The target is a DNA-binding response regulator of the NarL/FixJ family.

Target sequence: MKRVTEESTSPNVIKVIVANLPIMLCELLQNAFEAVPDIQIIAPVNDVQHLLNAARPLPVDVILLGSSRMESRIENTHGAVSILQSLPEFYKDARVVVLTQDPDYAEVISLFRAGAKGIFGSADLRFELLCKCIRCVHQGQIWAKNELLAHLVSSLSHPRSTNVIDRHGKPLLTTREQQVLHLLSDGLSNSELATVLKLSEHTIKNHLFRIYDKLGVSNRMEAVLYALTPRDVHHPPVQNRPTHPASSNKIAIIKTA

Starting minibinder sequence: NILRVIETDDFRITISRDGNRLVITIITADGRRIIIYDDDDDDDFITIKPFDDDDEFFRRLSQ

Modelled complex:
């Protein structure tokens, strides 16, 4: 383990601490970041008590904080919240990214309220995406999975009890598709949808593609926003179909109906 | 390119497209502007531009 010194002369380098992760992952990340000139792991801290009881501050910009105990492999979002709330004063300017697997909405909000500035899903850990997350969070942005956006819009809107209908007043979606869209608007992930509806994730994705095509939207968030838009504020959307198999850029246009 | 406007007593939400990216702008009743990007890179994440008092924002979302 190498100690980072104050003699570093690279002022644009993001200084990172890795904490509460398995030692092997800490070592892999440290080695991987050697090839990344704008990000430096200054100290892997694999003992949470060392982080909480540090006698001397390190000049850190970002903390990567695991949410799992190594021996148990149980996700422990309460543990991460506790660590965030207990960070010493000299780490208050550091921005924390929590690495966790498939947190639900309540867990995500709890982490952000405890002071996290990013929540990175560990299910498909991609190093380039982790680097982007660190850079965005260092710049002051907040990083989350896109399911948060659906919840956010739904929570800020007062959803109307309206079905999606075509220009003739008939339901545009089948009963199953309407179920999927309703649960999607509640912010459920594909995994959660699959569990609730007792379907595979593959089947859920197929339902979503059909829904997107019927609504004339190209992604999950557009579908949620389409469903949550009050009818008395907007005209029914122009019925457009994607022109390609790969997600159309066509947009439900509020003002052209 | 404004796609949707959602207005409530507490918020005005404007959804627009900037190239291949969705941009969601939330204006609170007290005039704060919160800007969210849904990047089309992987469709798996969003970023929220810096804004003041994010704890109050997330507190309201927990209700």

All structures and binding effects described here are computed, not measured.

The first mutant pairs I26L, in the binder's third strand, with the loop mutation F51Y, and it comes out behind in the prediction. Originally, I26 rests against target L152 and F51 against target I142. The mutant cannot be placed reliably, so no contact explains why such conservative changes cost anything. The starting design remains the current lead.

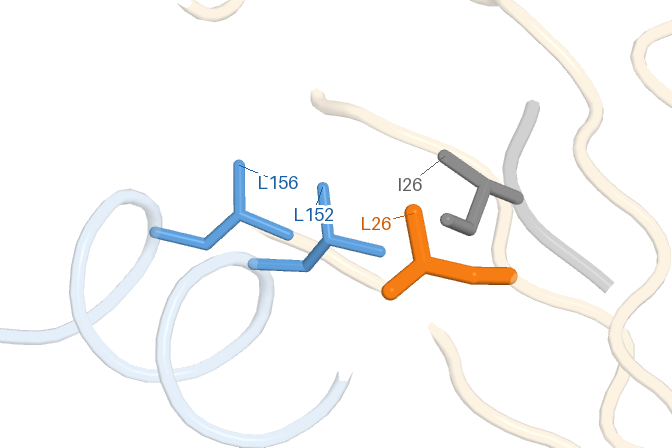
I26L beside target L152 and L156, with the old side chain gray, the new one orange and target residues blue. Throughout, dashed lines are the polar contacts of just the one model drawn; the text follows the consensus of the predictions, so the two can differ.

With D38I in the fourth strand and D54E in the helix, predicted binding is stronger. Position 38 only grazes target N146, L149 and M221 either way, though isoleucine may suit these partly nonpolar surroundings better than a charge. E54 keeps the salt bridge to target K117. The pose also shifts: binder D10 finds target H158, while binder R17 loses its bridge to target E222. Neither mutation can be credited alone, and both carry forward.

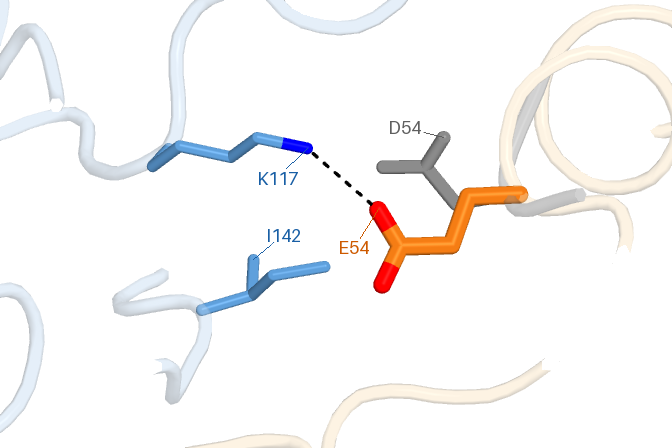
D54E with target K117 and I142.

The helix mutations F57Y and F58M give a far poorer predicted binder. In the current lead, F57 lies on target L152, and F58 on target I109, F112 and I142. There is no trustworthy mutant pose, but adding a hydroxyl and removing an aromatic ring could each disturb this hydrophobic patch.

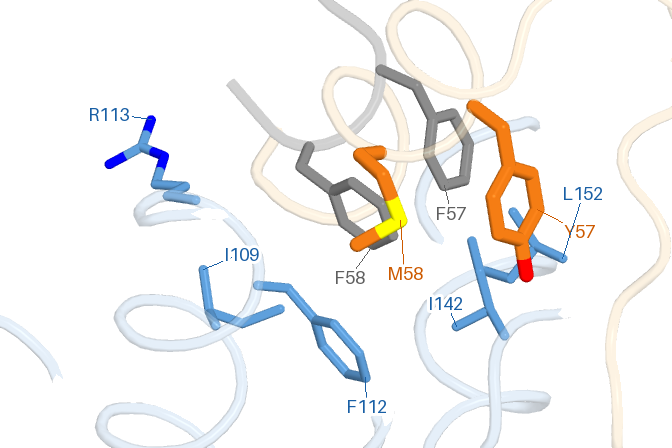
F57Y and F58M among target I109, F112, R113, I142 and L152.

Combining V5W in the first strand with L61N in the helix has a strongly negative predicted effect. V5 hardly reaches target I251, whereas L61 leans on target I109 and makes a backbone hydrogen bond to target Y105. Again the pose is uncertain. Losing the leucine's nonpolar contact is one plausible cause, and tryptophan's bulk another.

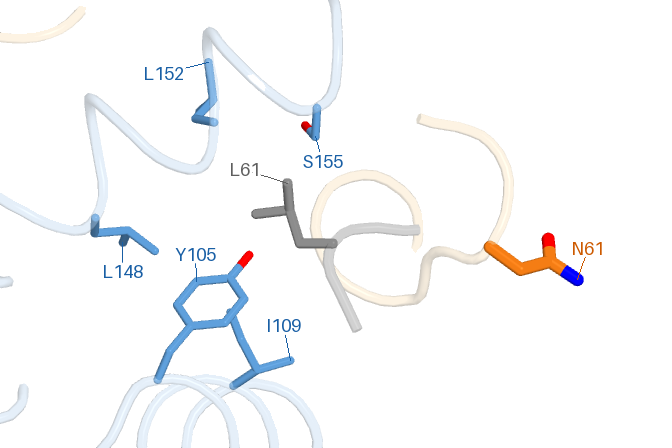
L61N laid onto the earlier pose, near target Y105, I109 and L152.

I6L in the first strand and the loop mutation D9V leave predicted binding about the same. Leucine meets target L225 just as isoleucine does, and position 9 has no lasting target contact with either side chain. The current lead is kept.

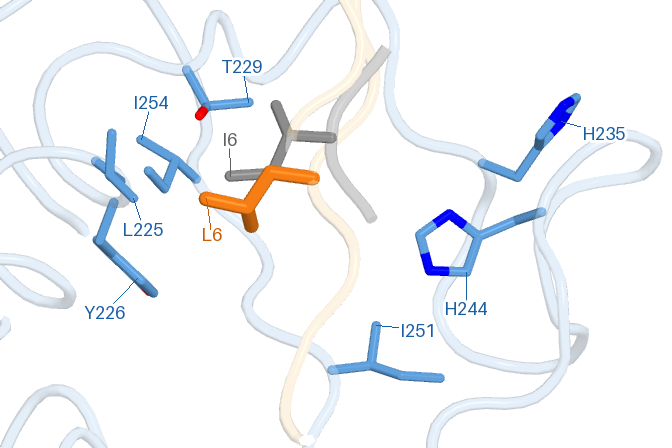
I6L with target L225, Y226 and T229.

The mutant with S16T in the second strand and T47I in the fifth outperforms the current lead in silico and replaces it. Position 16 makes no steady target contact. I47 gives up threonine's hydrogen bond to target Q141 but still sits against target C136, Q141 and W143. A larger nonpolar, strand-favoring residue probably suits that surface, although T16 could also help by stabilizing the binder's sheet.

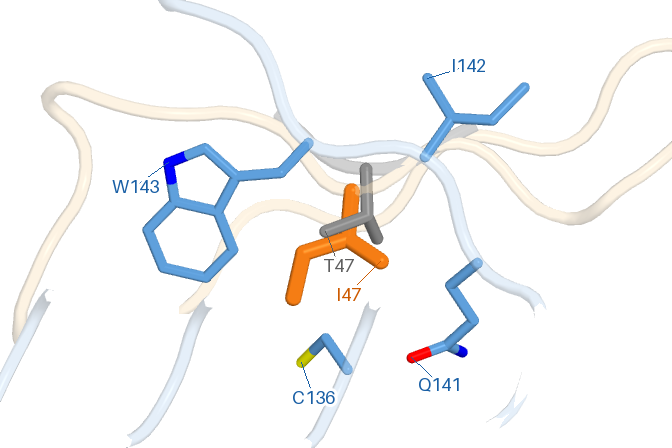
T47I with target C136, Q141, I142 and W143.

Predicted binding is weaker with I15F in the second strand and P50W in the loop before the helix. F15 retains the contact with target L225. Proline fits against target G140 and Q141, while tryptophan finds no stable partner, which makes position 50 the likelier source of the loss.

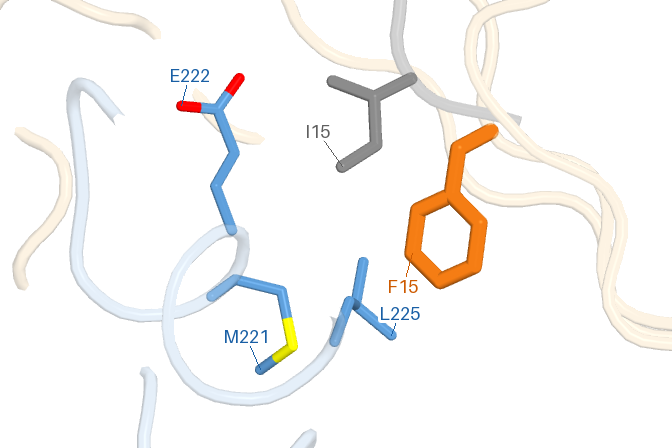
I15F near target M221, E222 and L225.

F11Y in the second strand, together with the loop mutation D42S, underperforms in silico. Tyrosine covers target L156 and S157 as phenylalanine does. Serine, however, loses both the aspartate's salt bridge to target R126 and its contact with target L129. That could explain the result, though it does not clear the tyrosine.

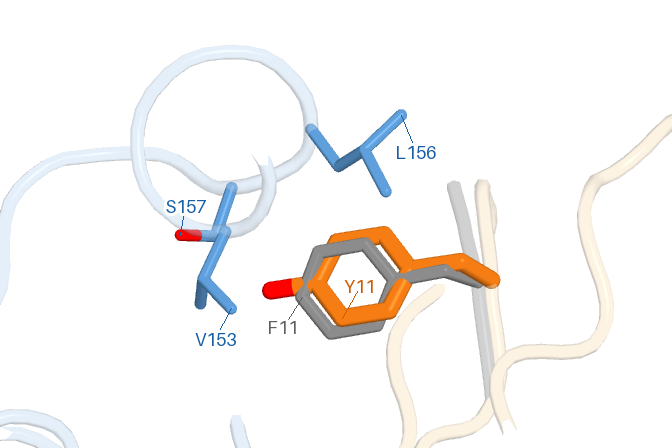
F11Y near target V153, L156 and S157, with the old binder laid onto the new pose.

Next, I46F in the fifth strand and R59A in the helix come out far behind in the prediction. F46 keeps the backbone pairing with target A144 and adds contacts with target K145 and L148, but the binder shifts. A59 still touches target R113, now without a like-charge repulsion, which ought to help. The ring may therefore be too bulky for this site, despite touching more of the target.

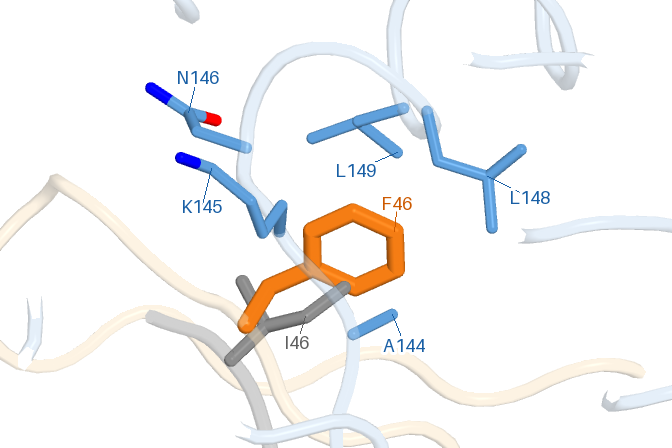
I46F with target A144, K145, N146, L148 and L149.

For R4N in the first strand plus E54Y in the helix, the predicted effect is negative. Position 4 leaves target Y226 for I251 and hydrogen bonds to the target backbone at A252 and I254. Y54 trades the salt bridge with target K117 for contacts with target F112 and I142 and a hydrogen bond to the A116 backbone. The new interactions apparently do not repay those lost.

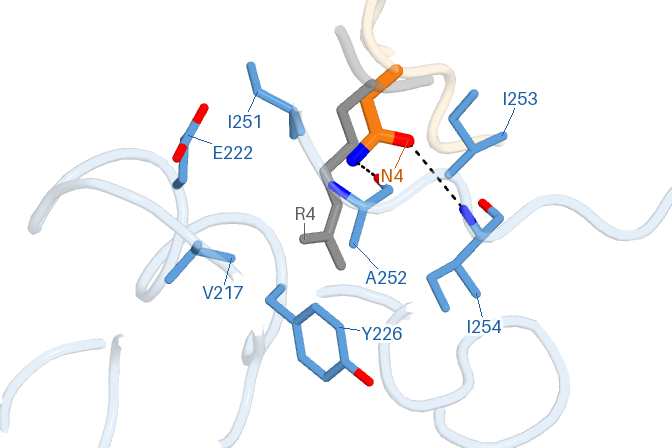
R4N with target Y226, I251, A252 and I254.

Two tryptophans, L3W in the first strand and R59W in the helix, make a poorer predicted binder. W3 settles against target E222, which leucine only brushes, and W59 stays on target R113 without the competing positive charge. These contacts look harmless and do not account for the decline.

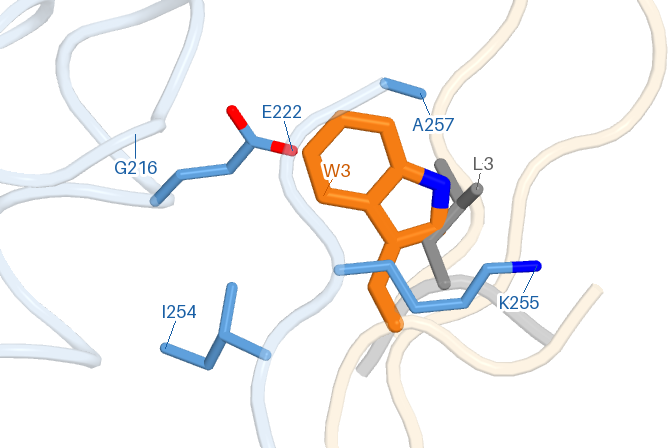
L3W near target G216, E222 and I254.

The loop mutations D43P and K49Q, flanking the fifth strand, have a positive predicted effect, and both join the current lead. P43 preserves the backbone hydrogen bond to target N146 and may stiffen a very acidic loop. Where lysine has no steady partner, Q49 lies against target Q141 and hydrogen bonds to it. Either change could supply the gain.

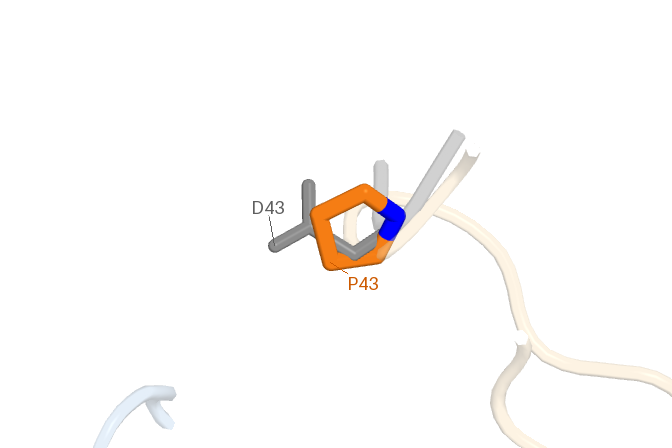
D43P, with no target residue close enough to be drawn.

Pairing F11Y with the loop mutation F51E weakens predicted binding. Y11 keeps its contacts with target L156 and S157, and position 51 has no persistent contact before or after. The pose moves, though, and binder Q49 and P50 lose their packing against target Q141 and G140, respectively. Which mutation drives this is unclear.

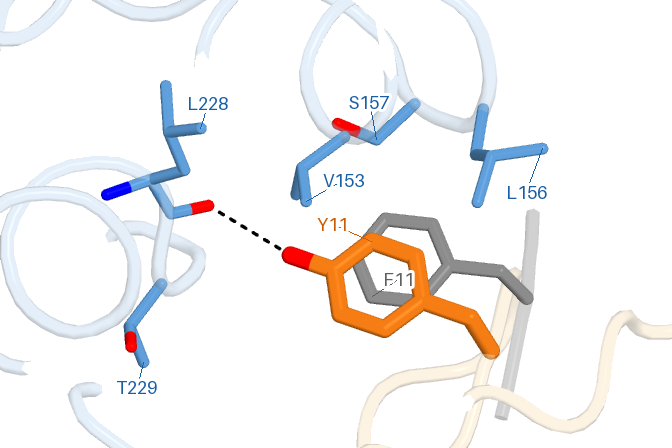
F11Y with target V153, L156, S157, L228 and T229.

With E56D in the helix as its partner, F11Y again comes out behind in the prediction. The contacts offer no explanation, since those at position 11 are unchanged and position 56 has no steady ones. Still, tyrosine has now lost in three different pairings, suggesting that its hydroxyl is unwelcome near target L156.

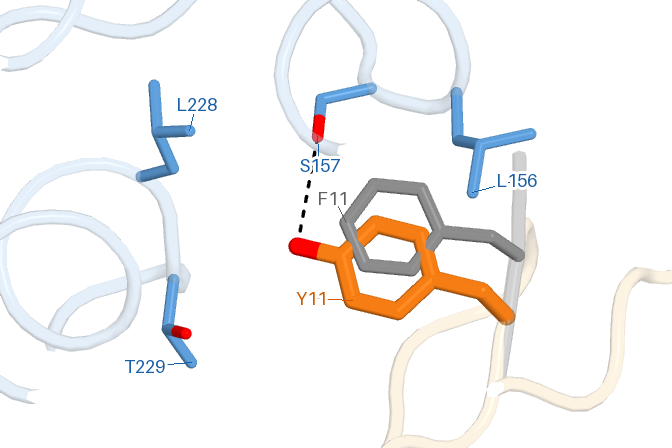
F11Y beside target L156, S157, L228 and T229.

I26W in the third strand and I46S in the fifth make predicted binding much weaker. W26 reaches target L152, V153 and L156, where isoleucine only skims L156, and the pose shifts. S46 holds the backbone pairing with target A144 and hydrogen bonds to target N146, but loses isoleucine's packing on A144, N146 and L149. Taken with I46F, this suggests that position 46 needs a medium-sized aliphatic residue, though neither mutation is tested alone.

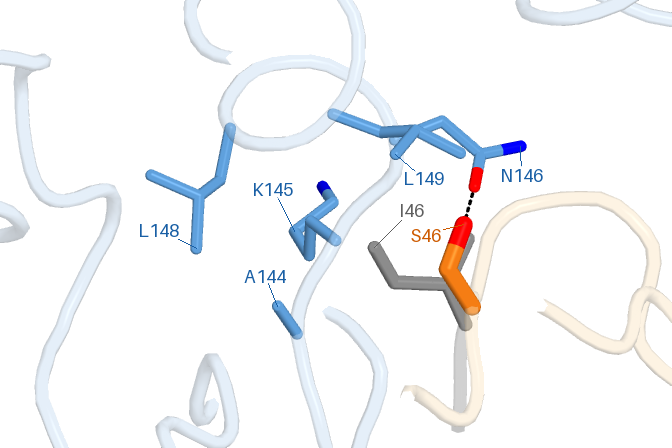
I46S with target A144, N146 and L149.

A mutant carrying I36L in the fourth strand and the reversion P43D underperforms in silico. L36 makes fuller contact with target L149, and D43 keeps the backbone bond to target N146. Nearby, binder D42 loses its salt bridge to target K132, and binder F45 comes off target K145. This fits the idea that proline organizes the loop, but I36L may share the blame.

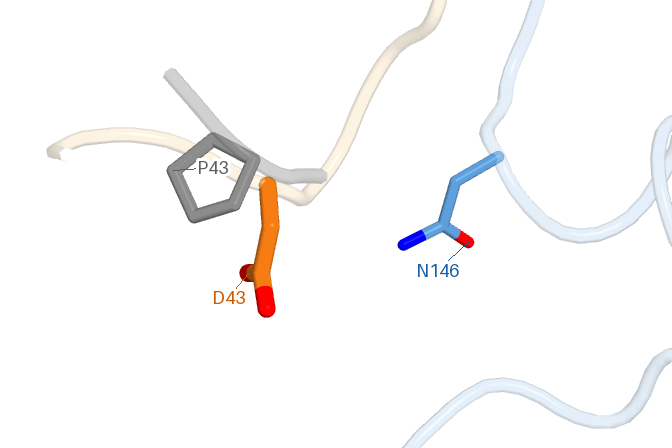
P43D beside target N146.

The predicted effect of P50Q in the loop and S62T in the helix is negative. Glutamine scarcely meets target G140 and Q141, where proline sits closely, and binder Q49 loses its packing on Q141. T62 exchanges serine's hydrogen bond to target R113 for contact with target I109. As with P50W, the loop seems to fit less well without proline, although the lost hydrogen bond may also matter.

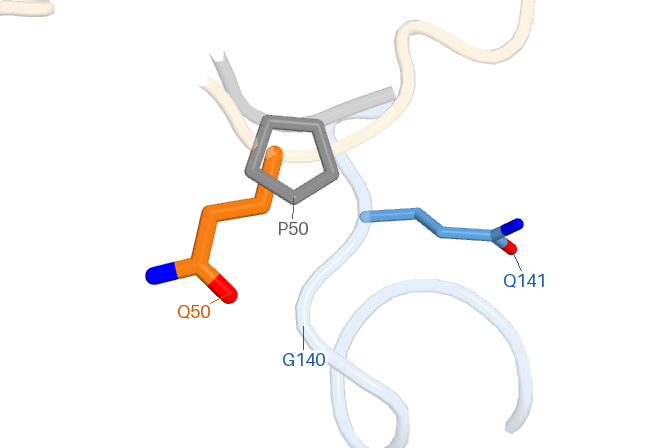
P50Q with target G140 and Q141.

The best design overall carries S16T, D38I, D43P, T47I, K49Q and D54E. It is a far better predicted binder than the start, with a confidently modelled interface.

Final sequence: NILRVIETDDFRITITRDGNRLVITIITADGRRIIIYIDDDDPDFIIIQPFDDEDEFFRRLSQ

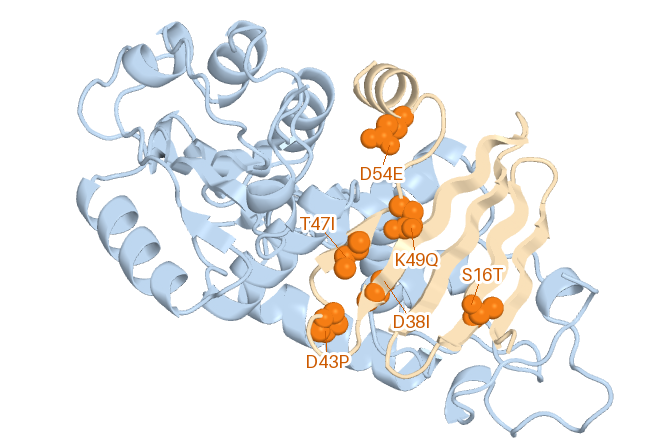
The final complex, with the target pale blue, the binder pale orange and side chains that differ from the start as orange spheres.

The predictions favor a binder whose fifth strand pairs with the target's backbone, joining binder D44, I46 and I48 to target N146, A144 and I142. Nonpolar side chains line that pairing: aromatic F45 against target F120, L129 and W143, isoleucine at 46 against target L149, and isoleucine at 47 against target C136 and W143. In the flanking loops, they favor prolines at 43 and 50 and a glutamine at 49 that reaches target Q141.

Around this core, the favored designs keep binder F57, F58 and L61 on the hydrophobic patch formed by target I109, F112, I142 and L152, and binder F11 on target L156. Acidic residues at binder positions 39, 42, 54 and 55 complement target K132, R126 and K117.

Because mutations come in pairs, each single-position preference is an inference. With that caveat, the predictions argue against an aromatic or small polar residue at binder position 46, tyrosine at 11, replacing either proline, making the helix's contact face more polar, or trading away the salt bridges at 42 and 54. Added bulk is no shortcut either: every mutant that introduces tryptophan is a poorer predicted binder, even when it gains contacts.